A protein surface that mixes acidic side chains with leucine, isoleucine and aromatic rings poses a double problem. A binder must cover the nonpolar groups without stranding the neighboring carboxylates, which need water or polar partners. Such a site, made of helices, strands and loops, lies on the divalent-cation tolerance protein CutA from an Acidobacteriota bacterium. The binder here is a nanobody of 125 residues.

Target sequence: MTDNASDKKIVFTTSGTKEEAEDIAWALVERKLAACVNIVALTSIFRWKNEIESSPEFLLIIKTTAAAFERVRDAIKELNSYEMPECIQLPIEAGSEVYLKWIAESVE

Starting nanobody: EVQLVESGGGLVQPGGSLRLSCAASGFTGSNQLIAWFRQAPGKEREGVSGIYTYFGRTYYADSVKGRFTISSDNAKNTVYLQMNSLRPEDTAVYYCARVARSFGSPLDQKYVDYWGKGTLVTVSS

Modelled complex:
Amino acid sequence: MTDNASDKKIVFTTSGTKEEAEDIAWALVERKLAACVNIVALTSIFRWKNEIESSPEFLLIIKTTAAAFERVRDAIKELNSYEMPECIQLPIEAGSEVYLKWIAESVE
Amino acid sequence: EVQLVESGGGLVQPGGSLRLSCAASGFTGSNQLIAWFRQAPGKEREGVSGIYTYFGRTYYADSVKGRFTISSDNAKNTVYLQMNSLRPEDTAVYYCARVARSFGSPLDQKYVDYWGKGTLVTVSS
Repeated sequence: MTDNASDKKIVFTTSGTKEEAEDIAWALVERKLAACVNIVALTSIFRWKNEIESSPEFLLIIKTTAAAFERVRDAIKELNSYEMPECIQLPIEAGSEVYLKWIAESVE
Repeated sequence: EVQLVESGGGLVQPGGSLRLSCAASGFTGSNQLIAWFRQAPGKEREGVSGIYTYFGRTYYADSVKGRFTISSDNAKNTVYLQMNSLRPEDTAVYYCARVARSFGSPLDQKYVDYWGKGTLVTVSS
């Protein structure tokens, strides 16, 4: 395995509706900022106005490159309706060569 | 700072039409969830319609589907509610609101963080 996984990243953001999650995901792929975005329904537990709340939300798992991260971050800030949207980057330590190459070829 | 200013309320006969405007400014980001809520005398406030302003996704309460249309003019930072085929039960104070977080339904007032002052709509013979 000779391909370098450190150039590829996973980015997380969260949306309160499936429709918004799909719209953001579509925009990221269409703009070539992500190779793929997985959308996962989940339950979030968080503090809101001094009460702890439990709400269904949608996690976007964004497969992208290190070089594209700042543009992904800026697109999330532009497009996510939350005032302070989640935008965190995780490293990919290893992956299949074919898949990692596909990520690189899909992101500009 | 965030500002929401409603206008366009008034008296209209049943079957008539009215267009409400919400001038919305001071937000960061391009895609805002803006919604109209209404409160009739003696009743709880309820969601009417909502829009994600950048993508144009719209939502409607069942009681207004087919009669009301929400839209956004982003160049003017204004959200509109076109109300057609008005009925006496549509009489209420209509509030423009920003929904900070939606969950399952973008018309849930629990997560509203900014309210306008409201505009009165009266539907009467």

All structures and effects on binding described here are computed, and none is measured. Residues are numbered sequentially along each chain, without an antibody numbering scheme. Mutations are always in the nanobody, and each mutant is compared with the parent sequence, meaning the best design up to that point.

In the starting model, the nanobody's CDR1 and CDR2 loops lie mainly against helical residues of the target, including E19, E20, D23 and L79. CDR3 reaches the target's strand residues W48, E53, S55 and E57, along with its loop residues Y82 and E83.

## Y54S

Y54, in CDR2, hydrogen-bonds to target R31 and packs against target L79. Shortening it to serine is strongly disfavored by the calculation, and the mutant has no reliable docked arrangement. Serine keeps a hydroxyl but has neither the reach nor the nonpolar face of tyrosine, so it probably cannot serve either partner.

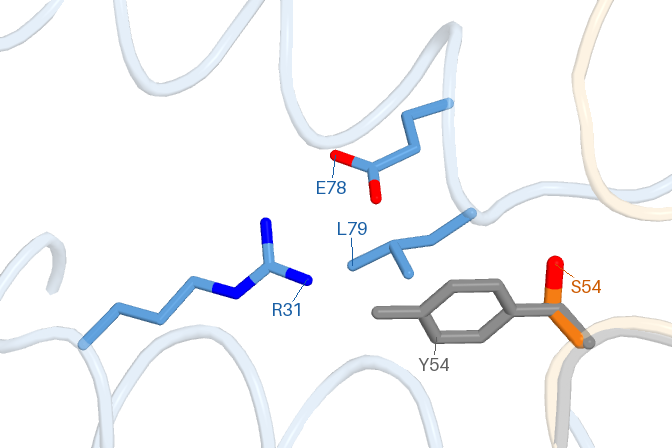
Y54S beside target R31, E78 and L79, with the old side chain in gray, the new one in orange and target residues in blue. Here and below, any dashes link polar atoms that lie close in one sampled model; a bond that most other predictions lack is treated as absent in the text.

## Y54D

Aspartate now replaces the same tyrosine, which spans target R31 and L79. Predicted affinity is much lower, and again the model cannot place the nanobody with confidence. A carboxylate might seem a natural match for arginine, but aspartate is short and makes a poor neighbor for leucine. The two substitutions together suggest that the ring matters. Y54 stays.

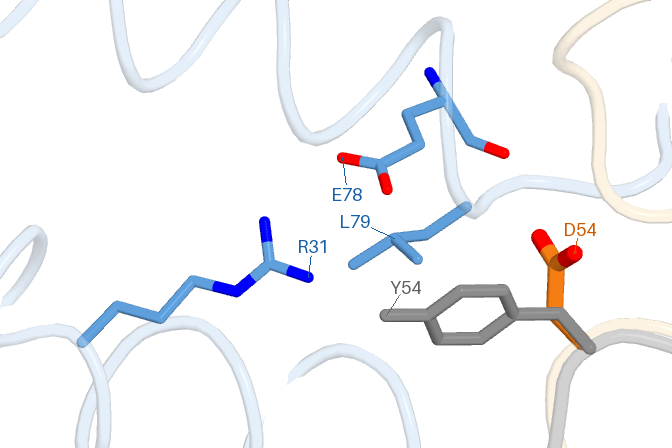
Y54D, superimposed on the parent's pose, with target R31, E78 and L79.

## F103D

F103, in CDR3, rests against target S55. The aspartate mutant is a better predicted binder and becomes the parent sequence. D103 only grazes target G16, S55 and P56, while its neighbor S102 gains packing against G16. Aspartate makes no strong contact that would explain the result. Removing a bulky ring from this fairly polar spot may simply let the loop settle differently.

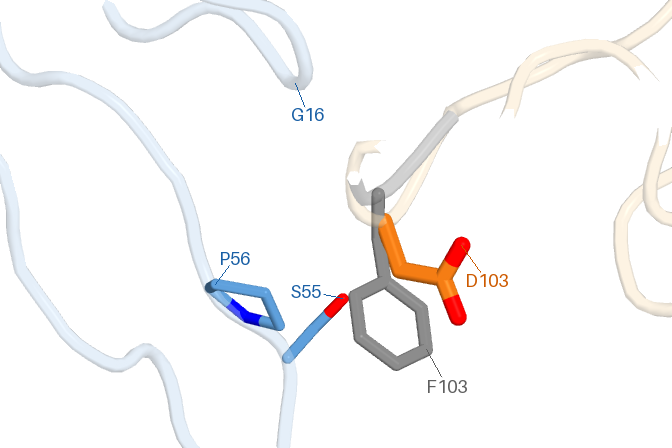
F103D near target G16, S55 and P56.

## G29A + A100P

In the current parent, G29 of CDR1 lies lightly against target K77 and E78, and A100 of CDR3 brushes target W48, S81, Y82 and E83. The double mutation is expected to hurt considerably and is dropped.

Both new residues keep the same faint contacts. Nanobody Y59 gains packing on target E19, and S102 loses its packing on target G16, small changes for so large an effect. Backbone strain is plausible, since alanine is less flexible than glycine and proline restricts the chain and lacks an amide hydrogen. Neither mutation can be singled out.

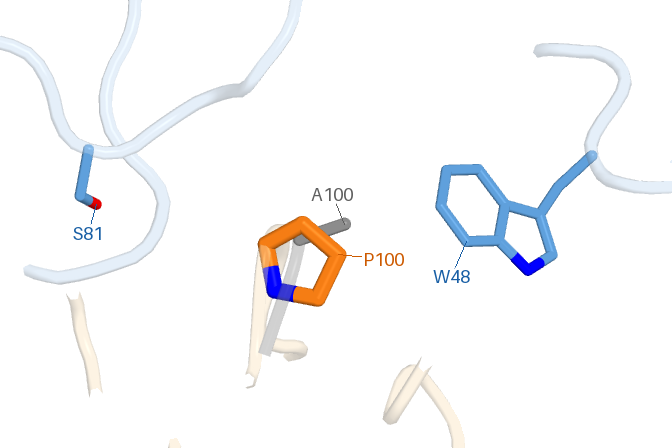
A100P with target W48 and S81.

## S102I

S102, in CDR3, packs against target G16. Isoleucine here gives a much poorer predicted binder, so serine is kept. I102 touches both G16 and T17 of the target, but the backbone hydrogen bond from nanobody G104 to target G16 disappears, as does the bond from Y59 to target E19. The branched side chain probably pushes the loop out of position. A residue can gain contact while the interface as a whole suffers.

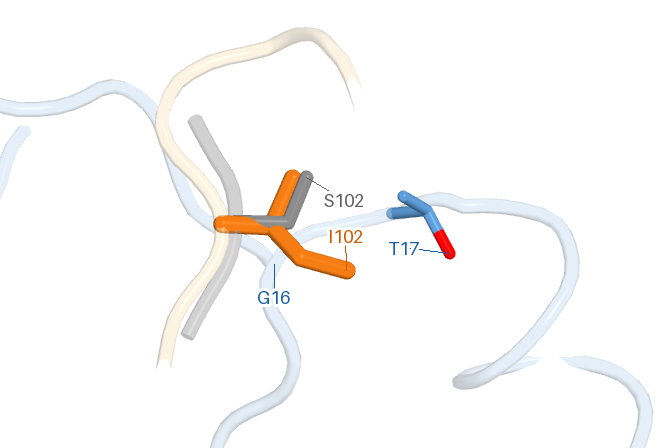
S102I against target G16 and T17.

## Y52R + D103F

Y52, in CDR2, hydrogen-bonds to target T17 and packs on target E20 and S81. Its change to arginine is combined with a return to phenylalanine at 103, where aspartate skims target G16, S55 and P56. The calculation strongly disfavors the pair, and the parent stands.

Locally, the contacts look attractive. R52 forms a salt bridge with target E20 and a hydrogen bond to S81, and F103 packs on target F46, S55 and E57. Elsewhere, however, nanobody R101 loses its salt bridge to target E57, F55 loses target I24, and Y59 loses its bond to target E19. These losses may outweigh the gains. Phenylalanine at 103 has already fared worse than aspartate, so the arginine cannot be judged alone.

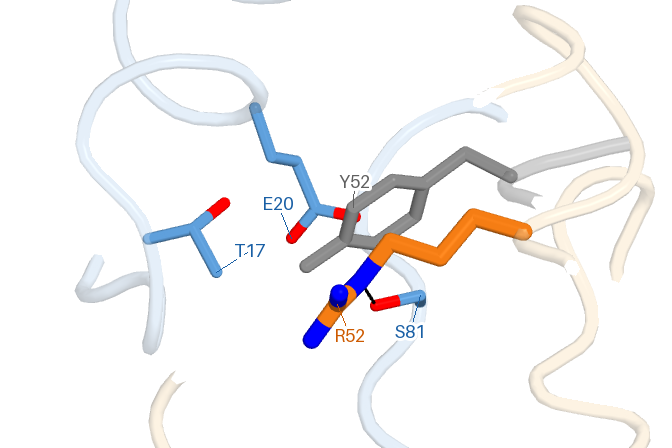
Y52R with target T17, E20 and S81.

## Y52F + P106V

This mutant removes the hydroxyl from Y52, which bonds to target T17 while the ring lies on E20 and S81. It also replaces P106, a CDR3 residue with no persistent target contact. Predicted affinity is higher, and both mutations enter the parent sequence.

F52 keeps the ring packing without the hydrogen bond, and V106 just reaches target T17. Nanobody K110 gains a backbone hydrogen bond to target W48 and packing on E53, although S102 no longer packs on target G16. Releasing the proline may let CDR3 fit the target's strands better, but the two contributions are not separated. The hydroxyl at 52 appears dispensable in this combination.

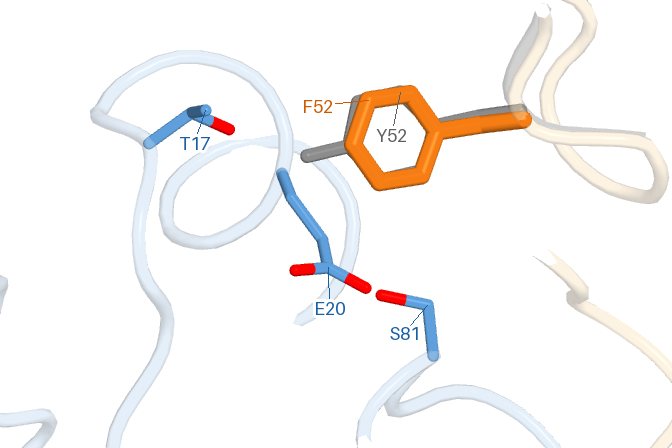
Y52F with target T17, E20 and S81.

## F55Y

F55, in CDR2, covers target D23, I24 and L79. Adding a hydroxyl makes the nanobody a poorer predicted binder, and the mutation is set aside. Y55 still packs on D23 but no longer on I24 or L79. The likely explanation is that this nonpolar patch accommodates a hydroxyl badly, so the ring shifts away.

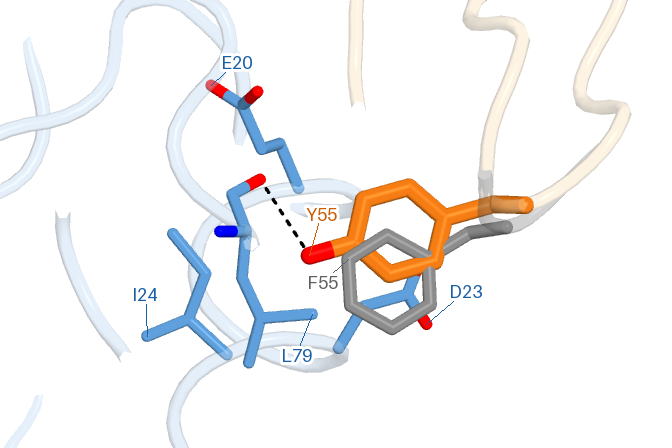
F55Y near target E20, D23, I24 and L79.

## F55P

Proline next takes the place of the ring that lies on target D23, I24 and L79. Predicted affinity falls sharply. P55 retains only a glancing contact with D23. Although nanobody N31 gains packing on target S81, hydrogen bonds are lost between nanobody S30 and target E78, N31 and target E20, and Y54 and target R31. Proline is probably too small to cover the patch and may also distort the loop. F55 remains.

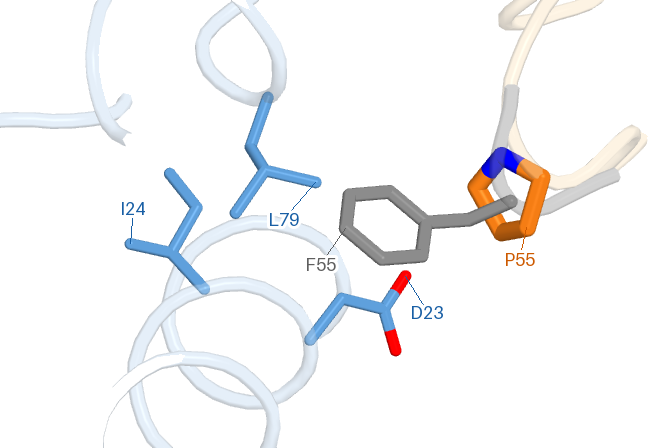
F55P with target D23, I24 and L79.

## R101L + D103N

R101, in CDR3, packs against target F46, W48 and Y82 and forms a salt bridge with target E57. D103 has only light contact with target G16, S55 and P56. Replacing both with neutral residues is disfavored by the calculation, and neither change is kept.

L101 preserves the aromatic contacts but cannot form the salt bridge. N103 packs on target S55 and E57 and hydrogen-bonds to Y82. Nanobody S102 gains bonds to target G16 and E20 but loses its backbone bond to Y82, while A100 loses its backbone bond to target E83 and N31 its bond to E20. The missing charge pair is a plausible cause, though the wider rearrangement could matter as much.

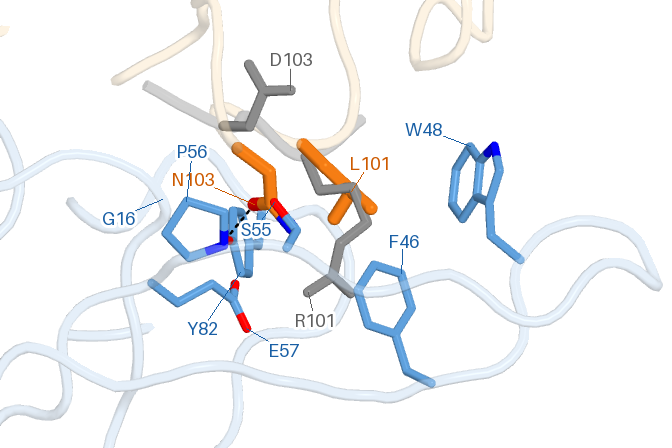
R101L + D103N among target G16, F46, W48, S55, P56, E57 and Y82.

## F55H

Histidine offers a smaller, polar ring in place of F55 and its contacts with target D23, I24 and L79. The result is a far poorer predicted binder, which is discarded. Like tyrosine, H55 packs only on D23. Every single substitution tried here loses I24 and L79, suggesting that the position needs a ring that is both large and nonpolar.

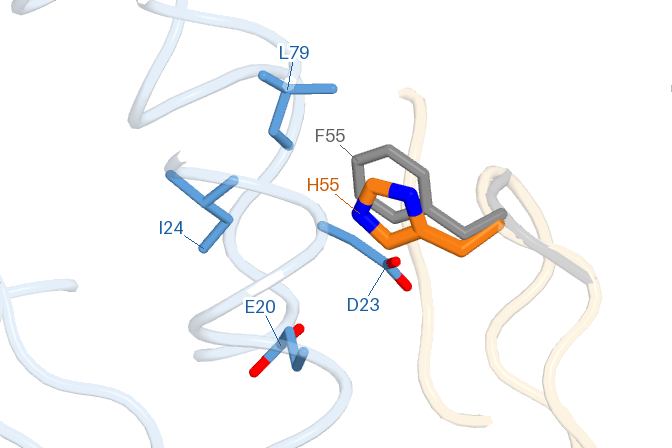
F55H near target E20, D23, I24 and L79.

## N31K + F55M

N31, in CDR1, hydrogen-bonds to target E20 and to the backbones of E78 and L79, and it also packs on L79. F55 shares that leucine and covers target D23 and I24. Changing both is expected to hurt greatly, and the parent is retained.

No dependable pose emerges, so new contacts cannot be assigned. Lysine is probably unable to reproduce the short-range bonding of asparagine, and flexible methionine may be a poor substitute for a flat ring. Either could be responsible.

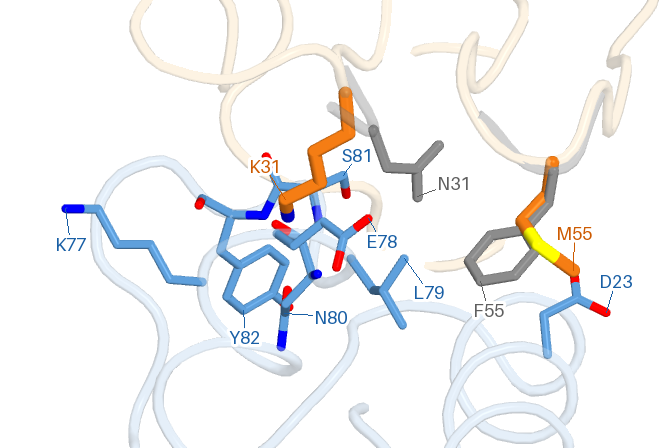
N31K + F55M, overlaid on the parent's pose, with target D23, K77, E78, L79, N80, S81 and Y82.

## Y54S + R101I

Serine again replaces Y54, the partner of target R31 and L79. Isoleucine replaces R101, which lies on target F46, W48 and Y82 and pairs with E57. Predicted affinity is far below that of the parent, which carries on unchanged.

S54 merely brushes target E78, and I101 keeps the aromatic packing without the salt bridge. Nanobody N31 also loses its bond to target E20, and R57 its packing on target D23. Because Y54S alone is heavily disfavored in the starting design, this mutant says little about the separate cost of R101I.

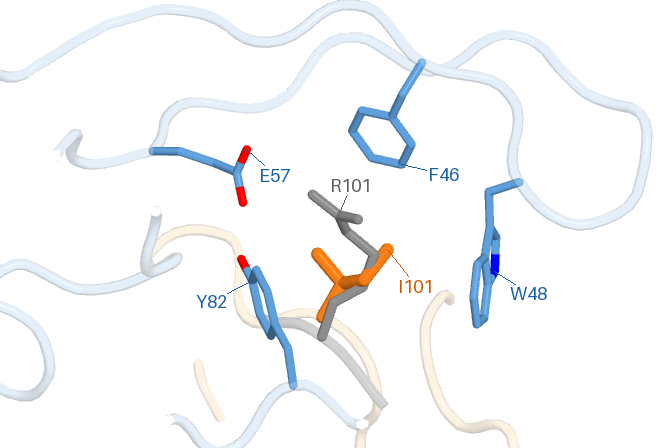
R101I with target F46, W48, E57 and Y82.

## D113S

D113, in CDR3, sits at the fringe of the interface, in slight contact with target E83. The calculation favors serine, and this mutant becomes the parent sequence.

S113 hydrogen-bonds to E83. Nanobody A100 now packs on that glutamate and R98 gains a bond to the backbone of target S81, while R57 loses its packing on target D23. Exchanging a carboxylate for a hydroxyl probably turns a repulsion between like charges into a useful contact.

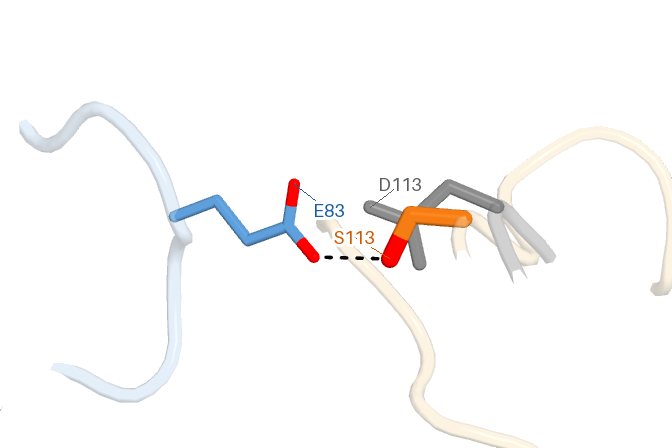
D113S beside target E83.

## V106Y

V106, in CDR3, makes only marginal contact with target T17. Enlarging it to tyrosine lowers predicted affinity, so valine stays. Y106 does pack on T17, and nanobody R57 regains packing on target D23, but the salt bridge between nanobody R98 and target E83 is lost. The larger ring may shift CDR3 enough to break a more valuable interaction.

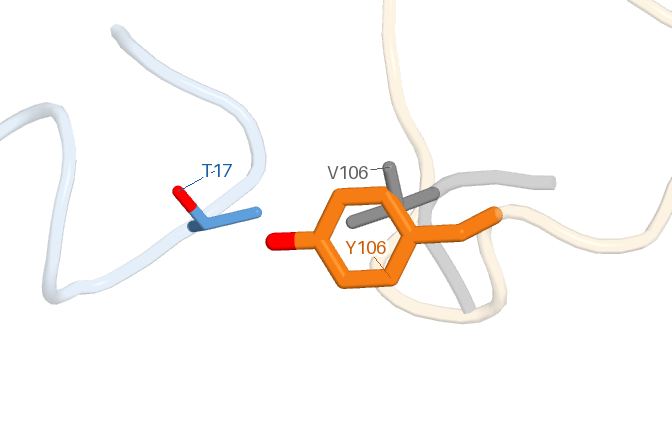
V106Y near target T17.

## R57G + G104N

R57, in CDR2, packs on target E19 and forms a salt bridge with target D23. G104, in CDR3, lies lightly against target G16 and P56. The double mutant is a poorer predicted binder and is not adopted.

G57 has only a trace of contact with E19, and N104 is as peripheral as the glycine it replaces. Nanobody S102 gains a bond to the backbone of target G16, while S113 loses its bond to target E83. Removing the salt bridge is the most obvious cost, although an effect of asparagine on the loop cannot be excluded.

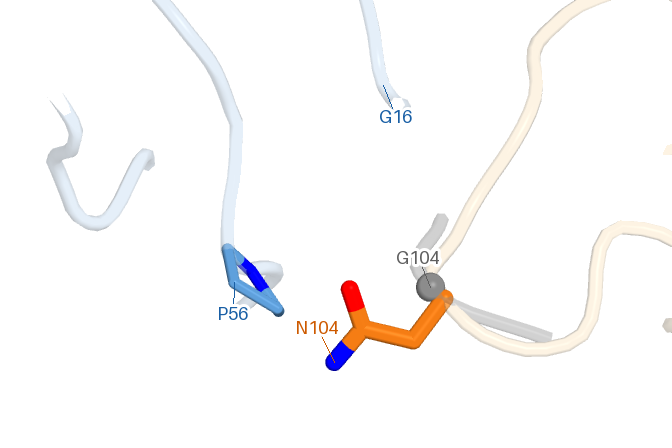
G104N near target G16 and P56.

## The resulting design

The best design overall carries Y52F + F103D + P106V + D113S. Its predicted affinity is much higher than that of the starting nanobody, and its interface is modelled with confidence.

Final nanobody: EVQLVESGGGLVQPGGSLRLSCAASGFTGSNQLIAWFRQAPGKEREGVSGIFTYFGRTYYADSVKGRFTISSDNAKNTVYLQMNSLRPEDTAVYYCARVARSDGSVLDQKYVSYWGKGTLVTVSS

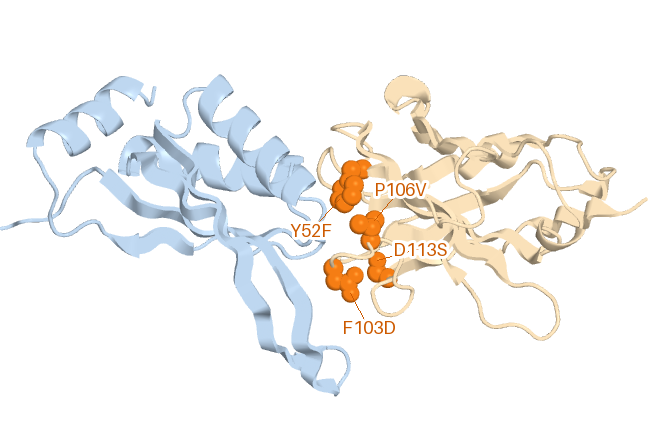
The whole final complex, with the target in pale blue, the nanobody in pale orange and the side chains that differ from the start as orange spheres.

On the helical side of the site, the predictions favor aromatic residues in CDR2. Nanobody Y54 covers target L79 while reaching R31, and F55 lies on target I24 and L79. These have the clearest support from single mutations. F52 adds packing on target E20 and S81, and S30 and N31 hydrogen-bond to the target backbone at E78 and L79.

At the target's acids, the favored design places positive or hydrogen-bonding side chains. Nanobody R57 pairs with target D23, R101 with E57, K110 with E53, and R98 and S113 with E83. R101 and Y111 also cover target F46 and W48. Among these positions, only 113 is tested in isolation.

The predictions argue against short polar residues at nanobody position 54, polar rings or proline at 55, and an acid at 113. They also favor modest side chains in the middle of CDR3: serine over isoleucine at 102, aspartate over phenylalanine at 103, and valine over tyrosine at 106. Extra bulk there is best avoided, since the contacts it adds tend to come at the expense of hydrogen bonds and salt bridges elsewhere.